Biochemist: The target is TsaE, a tRNA threonylcarbamoyladenosine biosynthesis protein from a Deltaproteobacteria bacterium.

Target sequence: MLNTVQLELFGLEDTHRLGRLLGQSAQDGDVLALDGPLGAGKTSLTQGLAAGLGVPGRVLSPTFAMVMVHEGGRLPLVHADLYRVGDPSELDELGWDEHVAGGGVVAVEWAGRFPGALPKDHLALRLDGLGDSRDVVLESTGPRGARWATAVLNGWRAGE

Starting minibinder: MSEEQKKAFKELEKAAKRLVRAAPFKKEDKKSLEEKIDVVLEKIKSGEATWEDYKKIFFTVDEYVENYPQLWPLEDEFVEALEAFVHSL

Predicted starting complex, target first:
Amino acid sequence: MLNTVQLELFGLEDTHRLGRLLGQSAQDGDVLALDGPLGAGKTSLTQGLAAGLGVPGRVLSPTFAMVMVHEGGRLPLVHADLYRVGDPSELDELGWDEHVAGGGVVAVEWAGRFPGALPKDHLALRLDGLGDSRDVVLESTGPRGARWATAVLNGWRAGE
Amino acid sequence: MSEEQKKAFKELEKAAKRLVRAAPFKKEDKKSLEEKIDVVLEKIKSGEATWEDYKKIFFTVDEYVENYPQLWPLEDEFVEALEAFVHSL
């Protein structure tokens, strides 16, 4: 099983392509933890993920809504941003446990703010870099995350 | 406001103006959107803006723009600038 993998992205097209592979390979119950500095491409990656799931319509940054649920694709997509969460009681007010347990795919931006909010078995993706390229680190924390990462890497390396 | 916050605010103002100018709306709707944006921008300048104001302008802009795909790149720029400003606080 893969534990840690590194990729390099060149431009928005690569970010969307990686996202699409994530969405095409996602299974019910998969959780993606997205971290990285502001402007690193977390929302752009999730837009690709939504496209890979076939989600109709538009995926905007969840910063101001905190949690957005997208229906109509192959699986529901829960897209969340934990940046403004101050403490665990705010997660309870959002119904966080229900969103995470409710089926479909969960993508969490700024997940590092509350590592205990995620299932133990997830896929972590860290974006870093400035300018026209990004370094991506994929880290699986269990068998589910590892299978997801492997499927994405097989597609990435095949040029899909 | 710090120098970082002032810079981020200027980028937010620019993104808002670009979006309003590009909108293919009737004059009344264009003016209505501009006024709603300006209310929040003035609250930011006076130090009176709250998180509720940032949420409100985000949803307001999306409501005007969601059915105009040609504006979506400019909406993305506006949202990115609003995020950058909020993160500078």
């Amino acid at each position: 099983m893969l534990n840690t993998v590194q990729l390099e992205l060149f431009g928005l097209e690569d970010t969307h392509r990686l996202g699409r592979l994530l969405g095409q390979s996602a299974q019910d119950g998969d959780v993606l933890a997205l971290d990285g500095p502001l402007g690193a491409g977390k929302t752009s990656l999730t837009q690709g993920l939504a496209a890979g799931l076939g989600v109709p319509g538009r995926v905007l940054s969840p910063t101001f809504a905190m949690v957005m649920v997208h229906e109509g694709g192959r699986l529901p997509l829960v897209h969340a941003d934990l940046y403004r969460v101050g403490d665990p009681s705010e997660l309870d007010e959002l119904g966080w446990d229900e969103h995470v347990a409710g089926g479909g795919v969960v993508a969490v931006e700024w997940a590092g703010r509350f590592p205990g909010a995620l299932p133990k078995d997830h896929l972590a993706l860290r974006l870093d870099g400035l300018g026209d390229s990004r370094d991506v680190v994929l880290e699986s924390t269990g068998p589910r995350g590892a299978r997801w990462a492997t499927a994405v890497l097989n597609g990435w390396r095949a040029g899909e | 406001m710090s120098e970082e916050q002032k810079k981020a605010f200027k980028e937010l103002e620019k993104a808002a103006k670009r979006l309003v100018r590009a909108a293919p709306f009737k004059k009344e709707d264009k003016k209505s959107l501009e006024e709603k944006i300006d209310v929040v921008l003035e609250k930011i300048k006076s130090g009176e803006a709250t998180w509720e104001d940032y949420k409100k302008i985000f949803f307001t802009v999306d409501e005007y723009v969601e059915n105009y795909p040609q504006l979506w790149p400019l909406e993305d720029e506006f949202v990115e600038a609003l995020e950058a400003f909020v993160h500078s606080l």

Structural biologist: All structures and binding effects here come from computed models of the complex, not from measurements.

Biochemist: What does F58→L do in the binder's third helix?

Structural biologist: It is predicted to be harmful. F58 rests against the target's L60 and F64, and with leucine the binder has no reliable placement. The smaller side chain probably fills that space poorly.

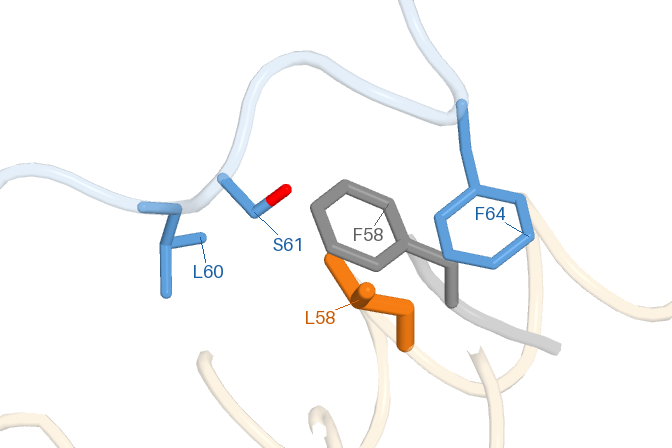
F58→L near target L60, S61 and F64, with the old side chain gray, the new one orange and target residues blue. In every panel, a dashed line is a polar contact in that particular model; a bond that most other predictions lack is treated as absent in the text.

Biochemist: And W51→Q, in the same helix?

Structural biologist: Predicted affinity falls. The tryptophan lies against target F64 and R84, while glutamine leaves the docking uncertain. A broad ring may be needed to cover those side chains.

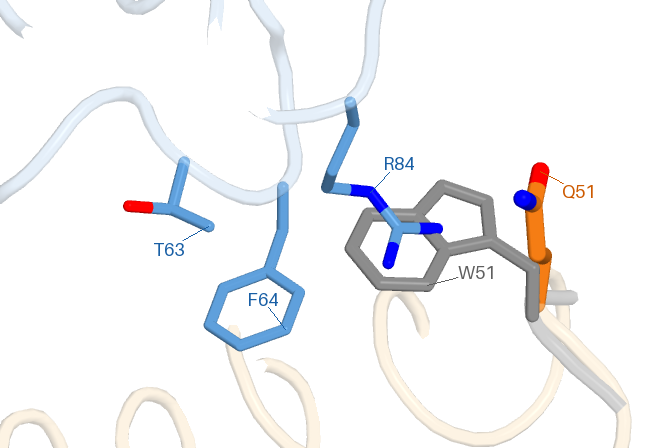
W51→Q beside target T63, F64 and R84.

Biochemist: What about W72→K, in the fourth helix?

Structural biologist: The calculation disfavors it. W72 leans on target R58, and the lysine variant finds no convincing position. Plausibly, an aromatic face suits arginine better than another positive charge does.

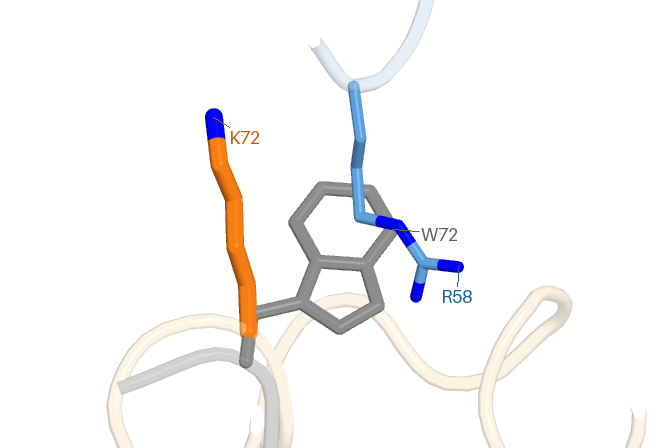
W72→K with target R58.

Biochemist: How does K55→F fare in the third helix?

Structural biologist: It is predicted to bind worse. K55 touches target F64, so a ring might seem suitable, but the modelled complex becomes too uncertain to show what goes amiss.

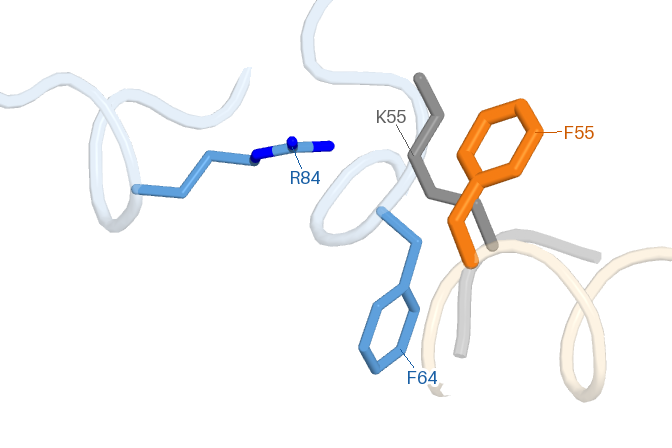
K55→F near target F64 and R84.

Biochemist: And A84→F, in the fourth helix?

Structural biologist: It is predicted to be harmless, with no real gain. Alanine only grazes target L38, whereas phenylalanine settles against it, but binder E75 loses touch with target L60. The starting design remains the reference for comparison.

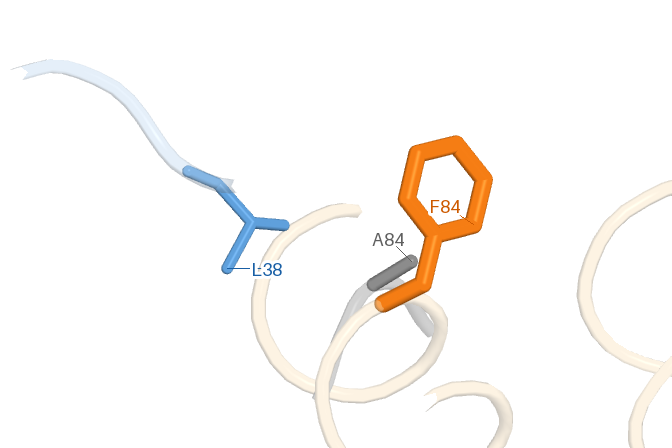
A84→F beside target L38.

Biochemist: What happens with W51→Y + W72→E + D76→Q + H87→V?

Structural biologist: Predicted binding is much weaker. Besides replacing both tryptophans discussed earlier, this removes D76's salt bridge to target R58 and the H87 ring that meets target L38, Y83 and W110. No dependable arrangement emerges, and no single mutation can be blamed.

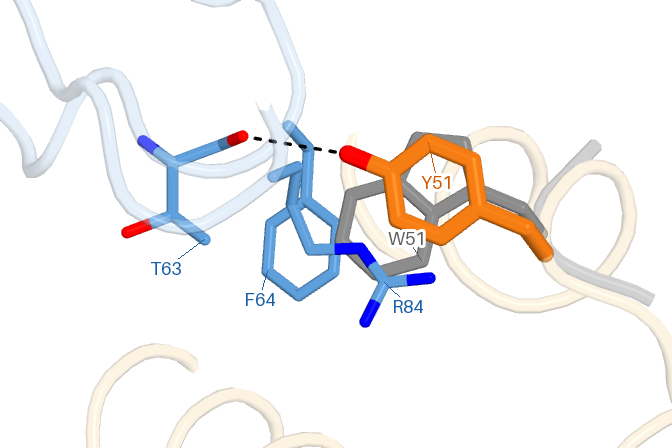
W51→Y with target T63, F64 and R84.

Biochemist: What does the charge reversal E83→K do in the fourth helix?

Structural biologist: Predicted affinity rises, making this the new reference. Glutamate hydrogen-bonds to target S61 and T63 and touches F64. Lysine keeps the S61 bond and lies along L38, S61, T63 and F64. Its longer chain may fit this loop surface better while still offering a polar tip.

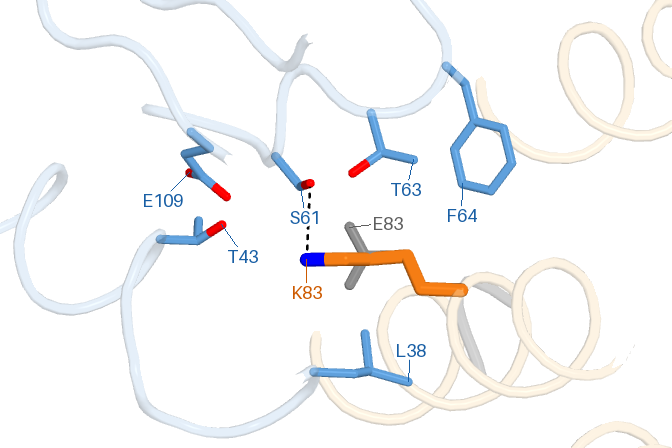
E83→K among target L38, T43, S61, T63, F64 and E109.

Biochemist: And E75→Y, in that helix too?

Structural biologist: Predicted binding is about unchanged, so it is not kept. Tyrosine trades a salt bridge to target R58 for packing against it. Binder D62 gains a bridge to that arginine, while D76 loses its own and W72 loses a backbone hydrogen bond there. Binder F58 also leaves target M68. The arginine seems able to swap partners.

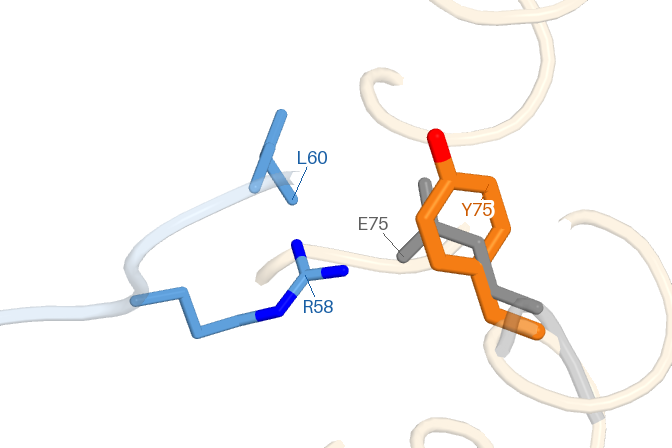
E75→Y near target R58 and L60.

Biochemist: What about K55→R?

Structural biologist: It is predicted to be helpful and joins the reference. Arginine preserves lysine's contact with target F64 and adds a hydrogen bond to that residue's backbone. Its guanidinium group probably reaches a carbonyl that lysine misses.

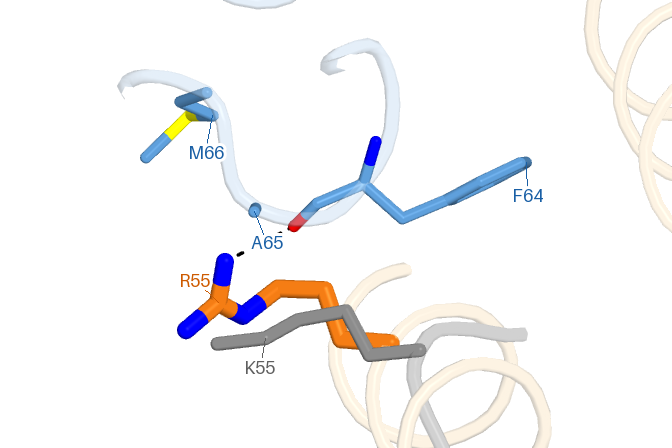
K55→R with target F64, A65 and M66.

Biochemist: How about V86→I, in the fourth helix?

Structural biologist: The calculation strongly disfavors it. Both residues touch target F64, but with isoleucine, binder F58 loses target M68 and binder K83 no longer packs against target S61. One extra methylene may be enough to disturb a tight fit.

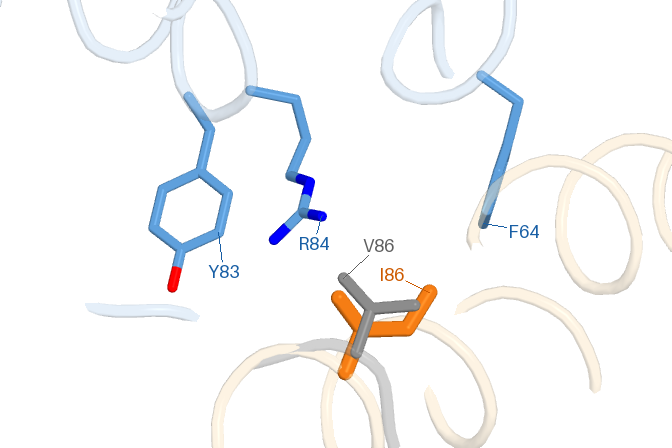
V86→I near target F64, Y83 and R84.

Biochemist: And F59→W, in the third helix?

Structural biologist: Predicted binding is weaker. Tryptophan retains phenylalanine's contact with target A65 and also reaches M68, so the contacts don't explain the decline.

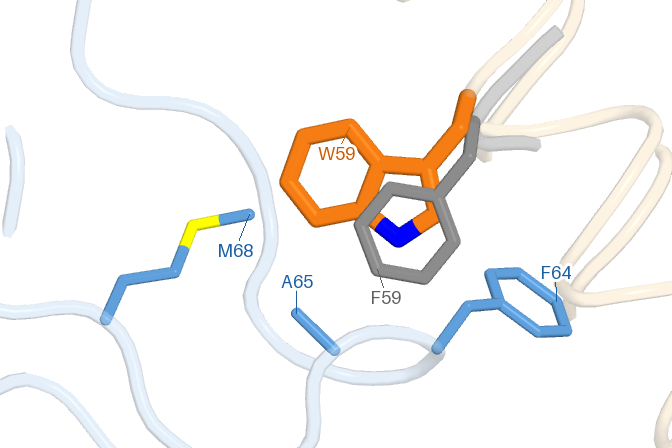
F59→W beside target F64, A65 and M68.

Biochemist: What does R55→Y do?

Structural biologist: Predicted affinity falls sharply. Tyrosine covers target F64 and A65 but forfeits the backbone hydrogen bond. Binder W51 gains target T63 and F59 gains M68, while K83's packing on S61 disappears. Together with the phenylalanine trial, this suggests position 55 prefers a flexible, positive side chain to an aromatic one.

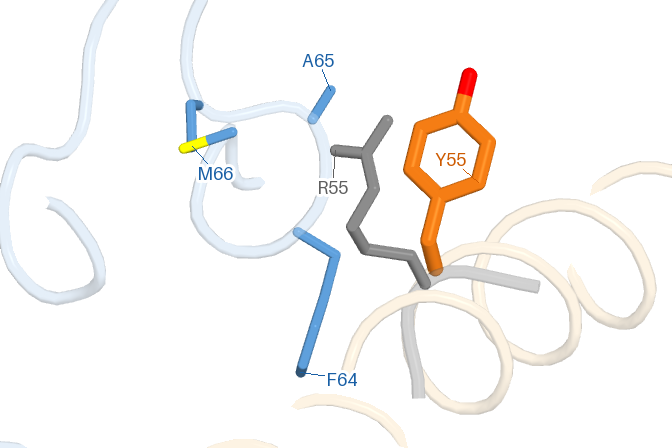
R55→Y with target F64, A65 and M66.

Biochemist: And A84→V?

Structural biologist: The calculation is essentially indifferent, and alanine stays. Like phenylalanine, valine makes fuller contact with target L38, which apparently adds little by itself.

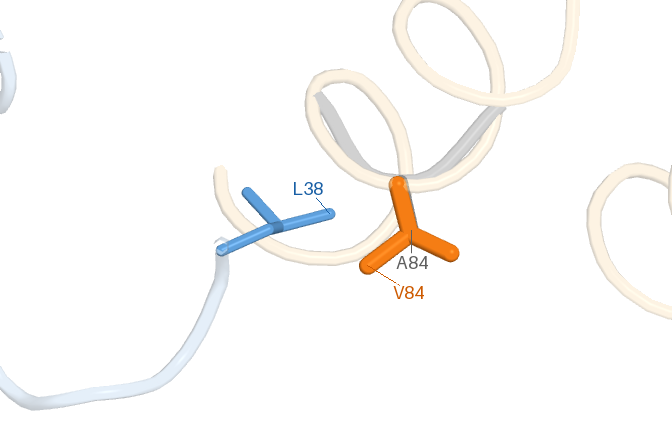
A84→V beside target L38.

Biochemist: What comes of K36→Q + R55→K + K83→E + F85→Y?

Structural biologist: That design is predicted to bind far worse. Binder positions 36 and 85 make no lasting target contact either way. Position 55 loses its bond to the target's F64 backbone, and position 83 gives up S61 and F64, bonding to T63 instead. Binder W51 picks up T63. Undoing two favored mutations is the likely cause, though this trial cannot separate the effects.

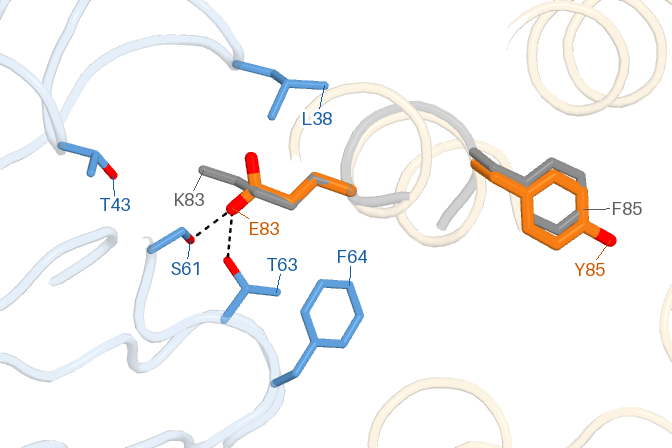
K83→E + F85→Y near target L38, T43, S61, T63 and F64.

Biochemist: How does D76→M fare in the fourth helix?

Structural biologist: It is favored by the calculation and becomes the reference. The salt bridge to target R58 gives way to methionine resting on L60. Binder W72 loses its backbone bond to R58, but W51 reaches target T63 and K83 hydrogen-bonds to target T43. With other acidic residues near the arginine, nonpolar contact may be worth more here.

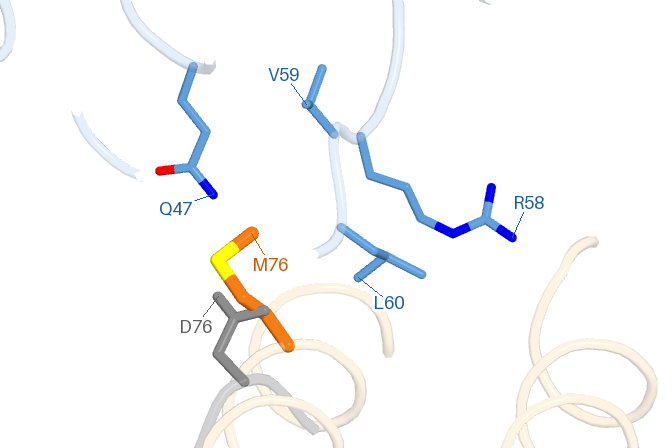
D76→M with target Q47, R58, V59 and L60.

Biochemist: What about F58→W?

Structural biologist: It is predicted to be very harmful. The larger ring keeps target F64 but leaves L60 for A65 and M68, and binder F59 loses its contact with A65. Since leucine is also disfavored, the site seems sized for phenylalanine.

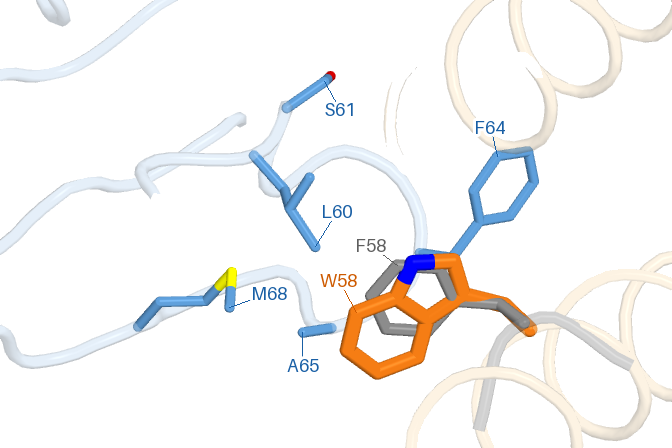
F58→W among target L60, S61, F64, A65 and M68.

Biochemist: And Y54→F + D62→N + V65→S + A84→F?

Structural biologist: Predicted binding is stronger, and all four are kept. In the third helix, F54 touches target F64 as tyrosine does, N62 replaces a salt bridge to target R58 with a hydrogen bond, and S65 brushes that arginine where valine has no lasting contact. Binder F84 meets target L38, while K83 loses its hydrogen bond to S61. No mutation can claim the credit, and A84→F alone is neutral in the starting design.

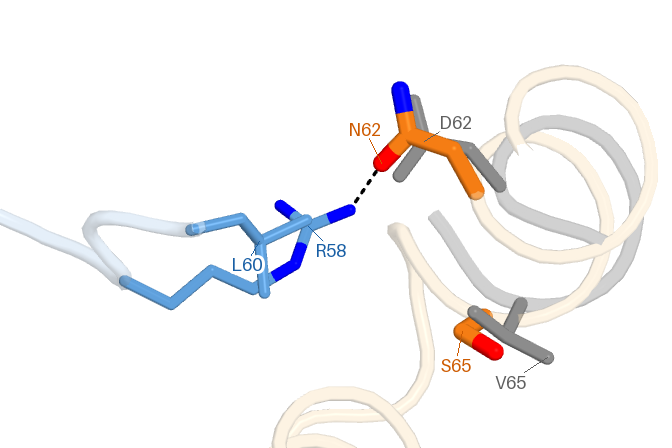
D62→N + V65→S near target R58 and L60.

Biochemist: Which design is best overall?

Structural biologist: That one, carrying Y54→F + K55→R + D62→N + V65→S + D76→M + E83→K + A84→F. It is predicted to bind far better than the start, with a confidently modelled interface.

Final sequence: MSEEQKKAFKELEKAAKRLVRAAPFKKEDKKSLEEKIDVVLEKIKSGEATWEDFRKIFFTVNEYSENYPQLWPLEMEFVEALKFFVHSL

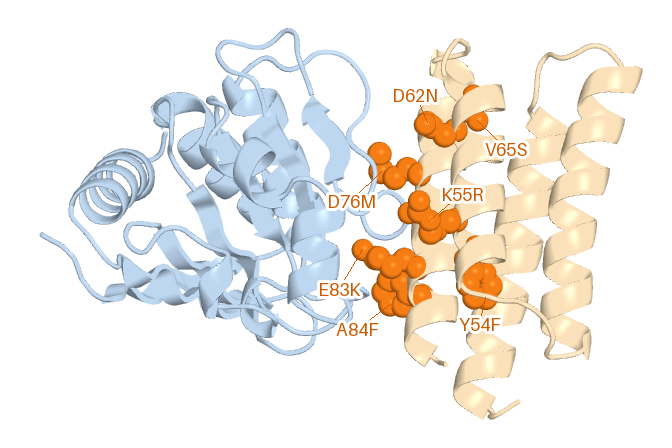
The whole final complex, with the target pale blue, the binder pale orange and side chains that differ from the start as orange spheres.

Biochemist: So what does this target want from a binder?

Structural biologist: The predictions favor a snug enclosure for the target's F64, built from binder W51, F54, R55, F58, L82 and V86. They prefer tryptophan at 51, phenylalanine at 58, valine at 86, and arginine at 55 to bond with the target backbone. Binder F59 covers neighboring target A65.

Around target R58, they favor the W72 ring with polar partners such as N62 and E75, though no particular salt bridge appears essential. Methionine is preferred over aspartate at binder position 76, and in the final model it touches target Q47. Lysine at 83 suits target L38, S61 and T63, while binder H87 meets target L38, Y83 and W110. Position 84 tolerates small or large nonpolar residues.

They disfavor aromatics at 55, extra bulk at 58, 59 or 86, leucine at 58, glutamine at 51, lysine at 72 and glutamate at 83. In these models, close fit counts for more than simply adding contacts.